The target, DNA adenine methylase from Xenorhabdus doucetiae (possibly one domain of it): PHLPAGQRLVEPFAGSCAVMMNTDYPSYLVADVNTDLINFYWFVVNFPELVIAEGEWLFRRNNKLDYYWFRGAFNGNGCEKRPDFKVINGWQAYYSVREMLADSQKRTYSNACNAGHVWGWQAFWFLYLNRHGFNGLCRYNAAGEFNVPYGKYKQVYFPDAEIRAFSEKARNADILNLEWQDTLSRVDYGDVVYCDPPYLGTFSQYHQSVFSQADHEALAADLYALNVHLGVPVTVS

The starting design, a 74-residue minibinder: NKVEELFQEILALMRKKVKEANEKNDDKALMKLMILGFRLFKLGFDYDDKVEKGEDTKEIEKKLEKLKKKVEKV

The site is largely helical and rich in aromatic rings. The binder's helix 2 runs from target W42 and F43, past W121, W57 and F70, to a loop carrying F85 and V87, meeting the charged E54 and R61 along the way. Helix 1 rests against target M100. All structures and binding effects here are computed, not measured.

## Trial 1: F38Y and F41W

Problem: How do two larger rings in the middle of helix 2, F38Y and F41W, fare?

Solution: The pair ranks lower than the start. Binder Y38 loses target L58, while W41 gives up target W69 and reaches W57, L58, G90 and Y94. Touching more residues evidently need not mean fitting better.

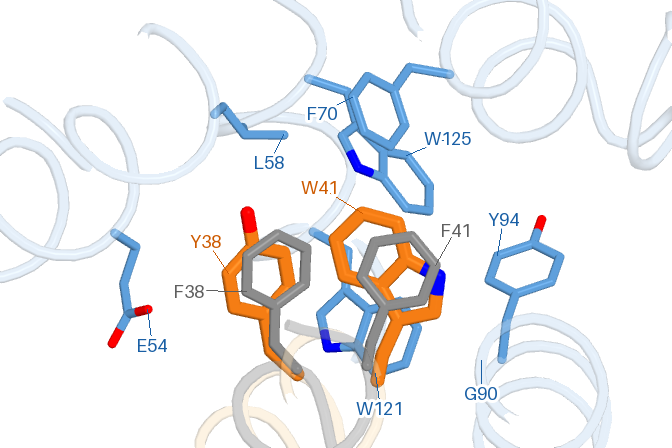
F38Y and F41W, with old side chains gray, new ones orange, and target residues including L58, Y94 and W121 blue. Only one of the repeated predictions is pictured each time, with dashes for its possible hydrogen bonds; the text follows the consensus of the predictions, so the two can differ.

## Trial 2: D48E and D49E

Problem: What if D48E and D49E lengthen two acids late in helix 2?

Solution: This is expected to hurt. Binder E48 gains hydrogen bonds to the target's loop backbone. E49 keeps the salt bridge to target R61 but approaches D66, where repulsion may offset that gain.

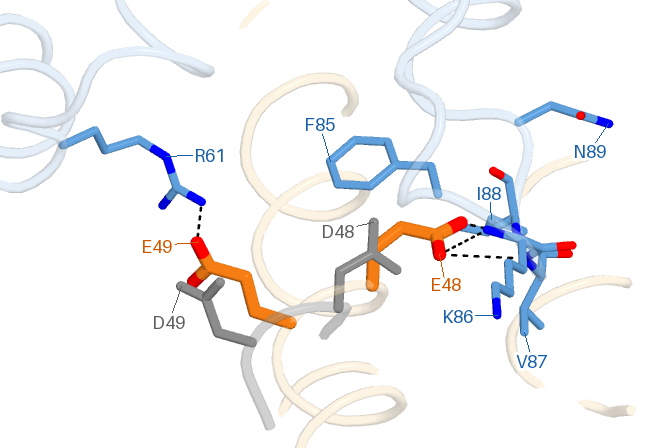
D48E and D49E beside target R61, F85 and V87.

## Trial 3: F38V and F41D

Problem: What happens when F38V and F41D put smaller side chains midway along helix 2?

Solution: The design ranks far lower and cannot be placed reliably on the target. Both phenylalanines nestled among target aromatics, including W121. Removing them and bringing a charge to that oily surface is probably costly.

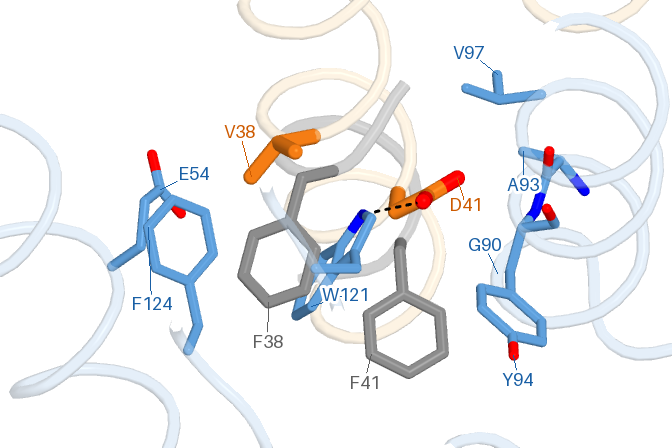
F38V and F41D near target Y94, W121 and F124.

## Trial 4: M31Q and D48E

Problem: How about M31Q and D48E, toward opposite ends of helix 2?

Solution: They are predicted to diminish binding sharply. Binder Q31 leaves target W42 and F43 for F47 and H117, and E48 loses target F85. A polar amide may be a poor substitute for methionine against those rings.

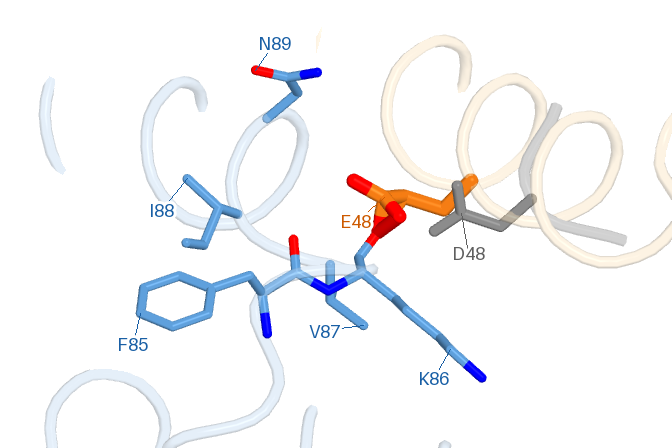
D48E beside target F85, V87 and I88.

## Trial 5: M14W and G37F

Problem: What does added bulk do, with M14W in helix 1 and G37F in helix 2?

Solution: It is expected to hurt badly. The original residues only graze target V97 and W121, respectively. The variant has no dependable binding arrangement, so there may be no room for one or both rings.

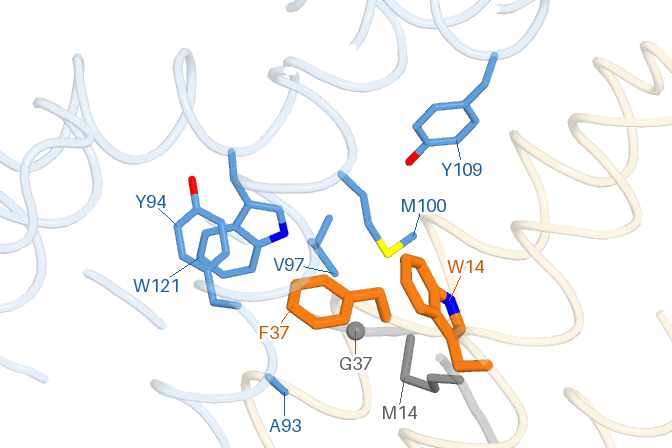
M14W and G37F near target V97, M100 and W121.

## Trial 6: N25H and F45A

Problem: What follows from N25H in the binder's connecting loop and F45A in helix 2?

Solution: The variant ranks lower. Binder F45 touched target W57, R61, W69, F70, F85 and V87; alanine reaches only W57, probably leaving a hollow. H25 also lacks the old hydrogen bond to target R107.

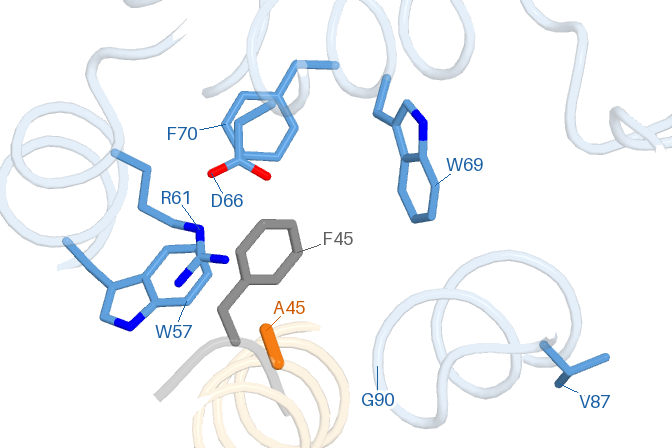
F45A among target W57, W69 and F70.

## Trial 7: E4Q and E52N

Problem: What if amides replace two acids, through E4Q in helix 1 and E52N in helix 2?

Solution: This is predicted to boost binding, and the design becomes the current lead. Binder N52 hydrogen-bonds to the backbone of target D84 and lies against F85, while Q4 merely brushes target V87 and N89. Removing a negative charge beside the acidic D84 may contribute.

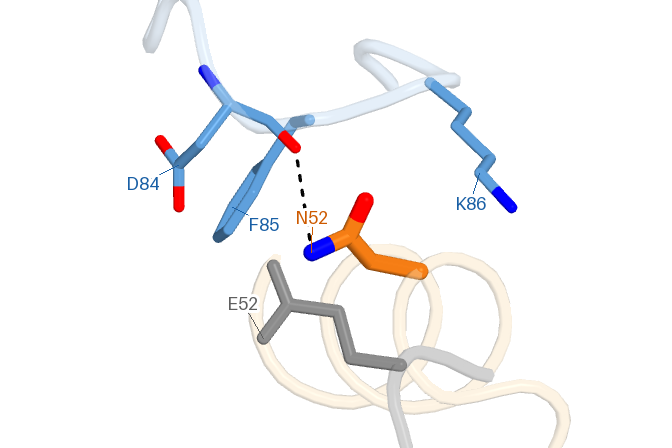
E52N beside target D84, F85 and K86.

## Trial 8: N1S and F45W

Problem: How does the current lead respond to N1S at its tip and F45W in helix 2?

Solution: It ranks higher, and both substitutions stay. Binder W45 keeps target W57, W69, F70 and F85, trading R61 and G90 for D66 and R82. Position 1 makes no lasting contact either way, so a better-filled pocket is a plausible, though unisolated, explanation.

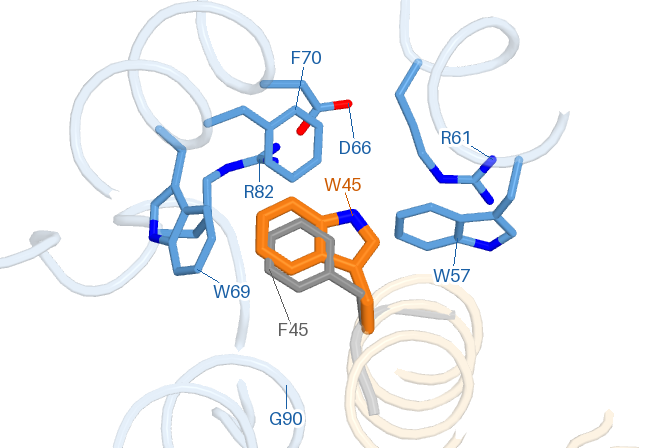
F45W among target W57, W69, F70 and R82.

## Trial 9: N25G and D49E

Problem: What does D49E in helix 2 do alongside N25G in the loop?

Solution: The ranking hardly moves, and neither is kept. Binder E49 gains a salt bridge to target R61 but sits near D66, so attraction and repulsion may cancel. G25 gives up only a glancing contact with target R107.

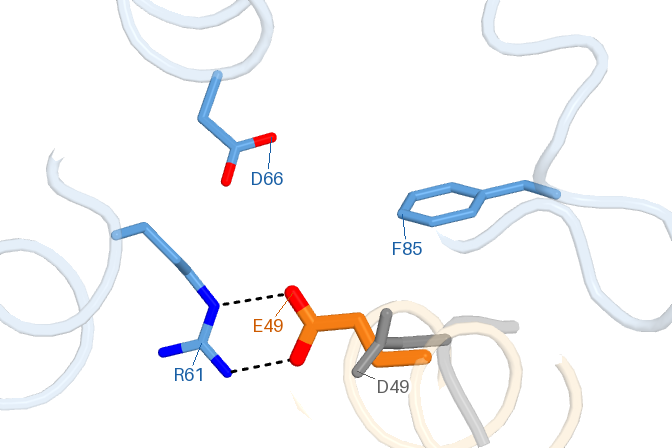
D49E with target R61, D66 and F85.

## Trial 10: L30Q and I35M

Problem: How do L30Q and I35M, early in helix 2, compare with the current lead?

Solution: They rank far lower. Binder position 30 still meets target S104, and position 35 still meets target L50, so the contacts leave this drop unexplained.

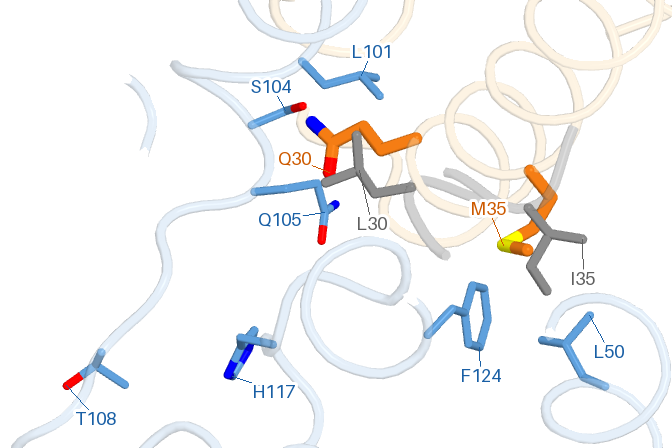
L30Q and I35M near target L50, L101 and S104.

## Trial 11: L11I and R39M

Problem: What comes of L11I in helix 1 with R39M in helix 2?

Solution: Predicted binding is essentially unchanged, and the current lead stands. Binder I11 keeps target S96 but loses M100, and M39 drops a faint contact with target E54. Isoleucine may be a passable hydrophobic stand-in for leucine.

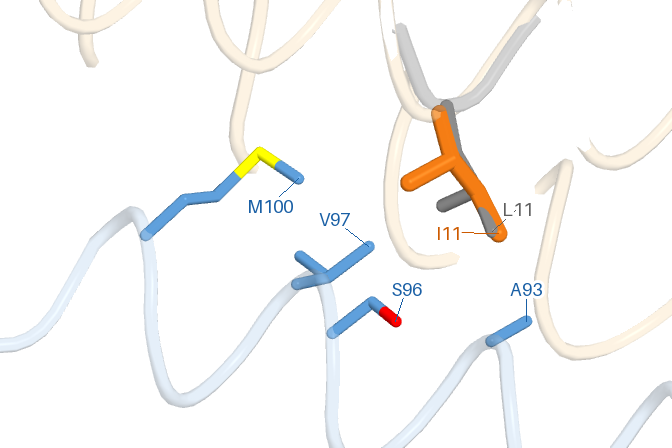
L11I beside target S96 and M100.

## Trial 12: M31Q and M34I

Problem: What if M31Q and M34I replace two methionines in helix 2?

Solution: This is expected to hurt greatly. Binder Q31 loses target W42, F43 and F47. I34 keeps the backbone hydrogen bond to target W121 but no longer rests against F43, G120 or W121. Methionine's long, flexible chain may reach where branched isoleucine cannot.

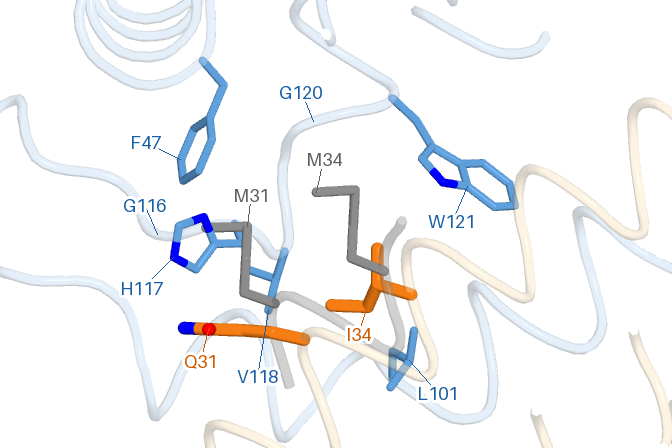
M31Q and M34I near target F47, L101 and W121.

## Trial 13: M31F and D49E

Problem: How does helix 2 fare with M31F and D49E?

Solution: The pair is expected to help and is carried forward. Binder F31 keeps target W42, F43 and F47, perhaps matching their rings better than methionine does. E49 forms a salt bridge with target R61, this time without crowding D66, so either substitution could contribute.

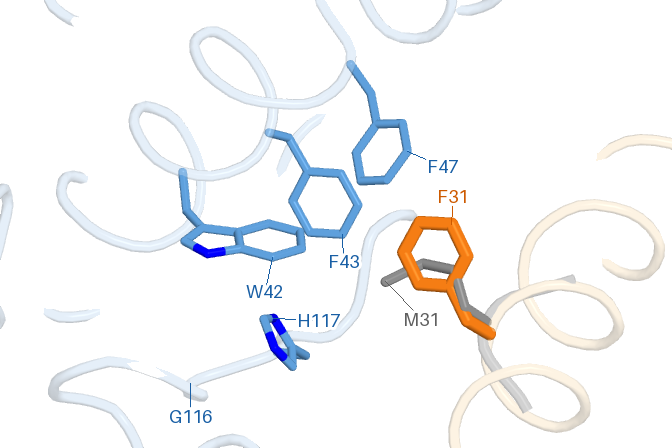
M31F against target W42, F43 and F47.

## Trial 14: L40Q and K42N

Problem: What do two amides in the middle of helix 2, L40Q and K42N, change?

Solution: The design ranks about level and is not adopted. Binder Q40 loses target A93, while N42 holds target E54 with a hydrogen bond instead of a salt bridge. The binder shifts, and new contacts, such as its F38 with target L50, may compensate.

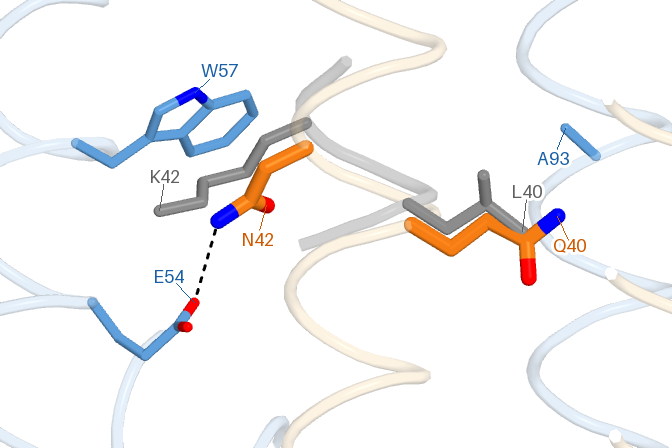
L40Q and K42N with target E54, W57 and A93.

## Trial 15: K42L and G44H

Problem: What about K42L and G44H in the same stretch?

Solution: They are predicted to diminish binding severely, and no trustworthy complex emerges. Leucine cannot pair with target E54 as lysine did, and histidine may collide with target N89 and G90, which glycine only skimmed.

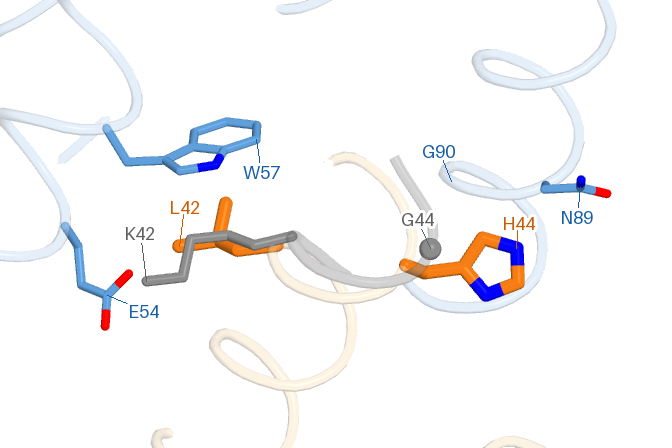
K42L and G44H near target E54, W57, N89 and G90.

## Trial 16: L11A and N52H

Problem: What is the effect of L11A in helix 1 with N52H in helix 2?

Solution: The variant ranks far lower. Binder A11 no longer reaches target Q92, S96 or M100. H52 touches target D84 but loses the backbone hydrogen bond and the contact with F85. Either loss could matter.

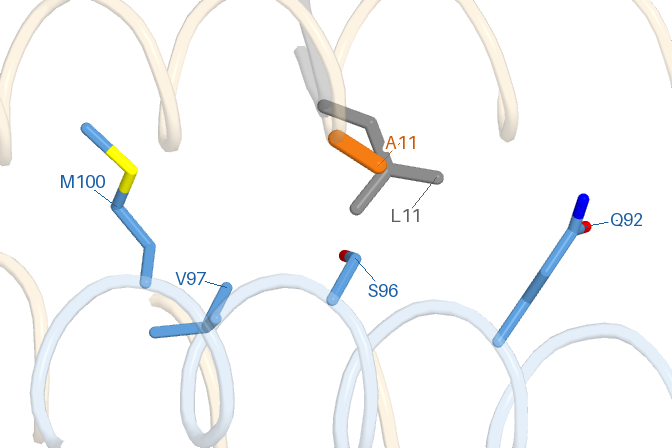
L11A beside target Q92, S96 and M100.

## Trial 17: F38S and L40I

Problem: How do F38S and L40I play out in the middle of helix 2?

Solution: They are expected to hurt a great deal. The binder shifts, and its S38 meets target C113 instead of E54, W121, F124 and W125. Binder I40 retains target A93, making the missing ring the likelier cause.

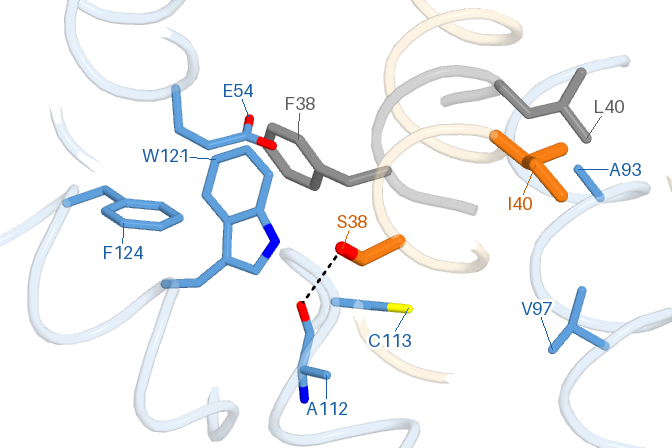
F38S and L40I near target A93, C113, W121 and F124.

## The overall best

The design from trial 13 ranks far higher than the start, carrying N1S, E4Q, M31F, F45W, D49E and E52N.

Its sequence: SKVQELFQEILALMRKKVKEANEKNDDKALFKLMILGFRLFKLGWDYDEKVNKGEDTKEIEKKLEKLKKKVEKV

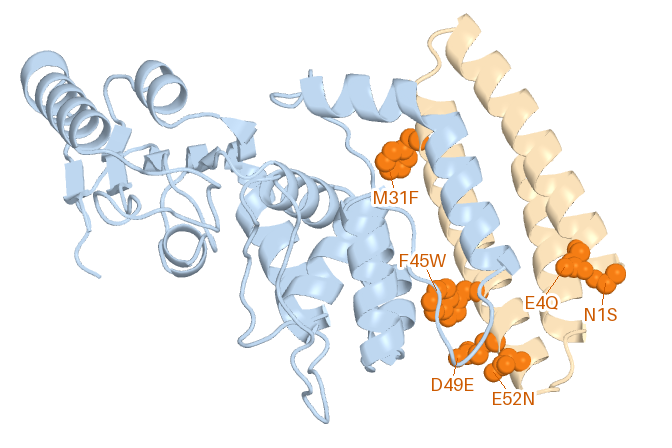
The whole final complex, with the target pale blue, the binder pale orange and side chains that differ from the start as orange spheres.

## What this target wants

The predictions favor a hydrophobic stripe along binder helix 2, matched to the target's aromatics. That means phenylalanine at 31 against target W42, F43 and F47; methionine at 34 and phenylalanines at 38 and 41 around target W121; and tryptophan at 45 among target W57, W69 and F70. Helix 1 adds support near target S96, with leucine or isoleucine at 11.

Around that stripe, they favor polar partners: lysine or asparagine at 42 for target E54, acids at 46 and 49 for target R61, and aspartate at 48 and asparagine at 52 for the target's loop backbone.

They disfavor designs that strip the rings from binder positions 38, 41 or 45, enlarge 38 and 41 together, put glutamine at 31 or glutamate at 48, shrink 11 to alanine, or add bulk at glycines 37 and 44. Because every substitution came paired with another, each single-position preference remains an inference.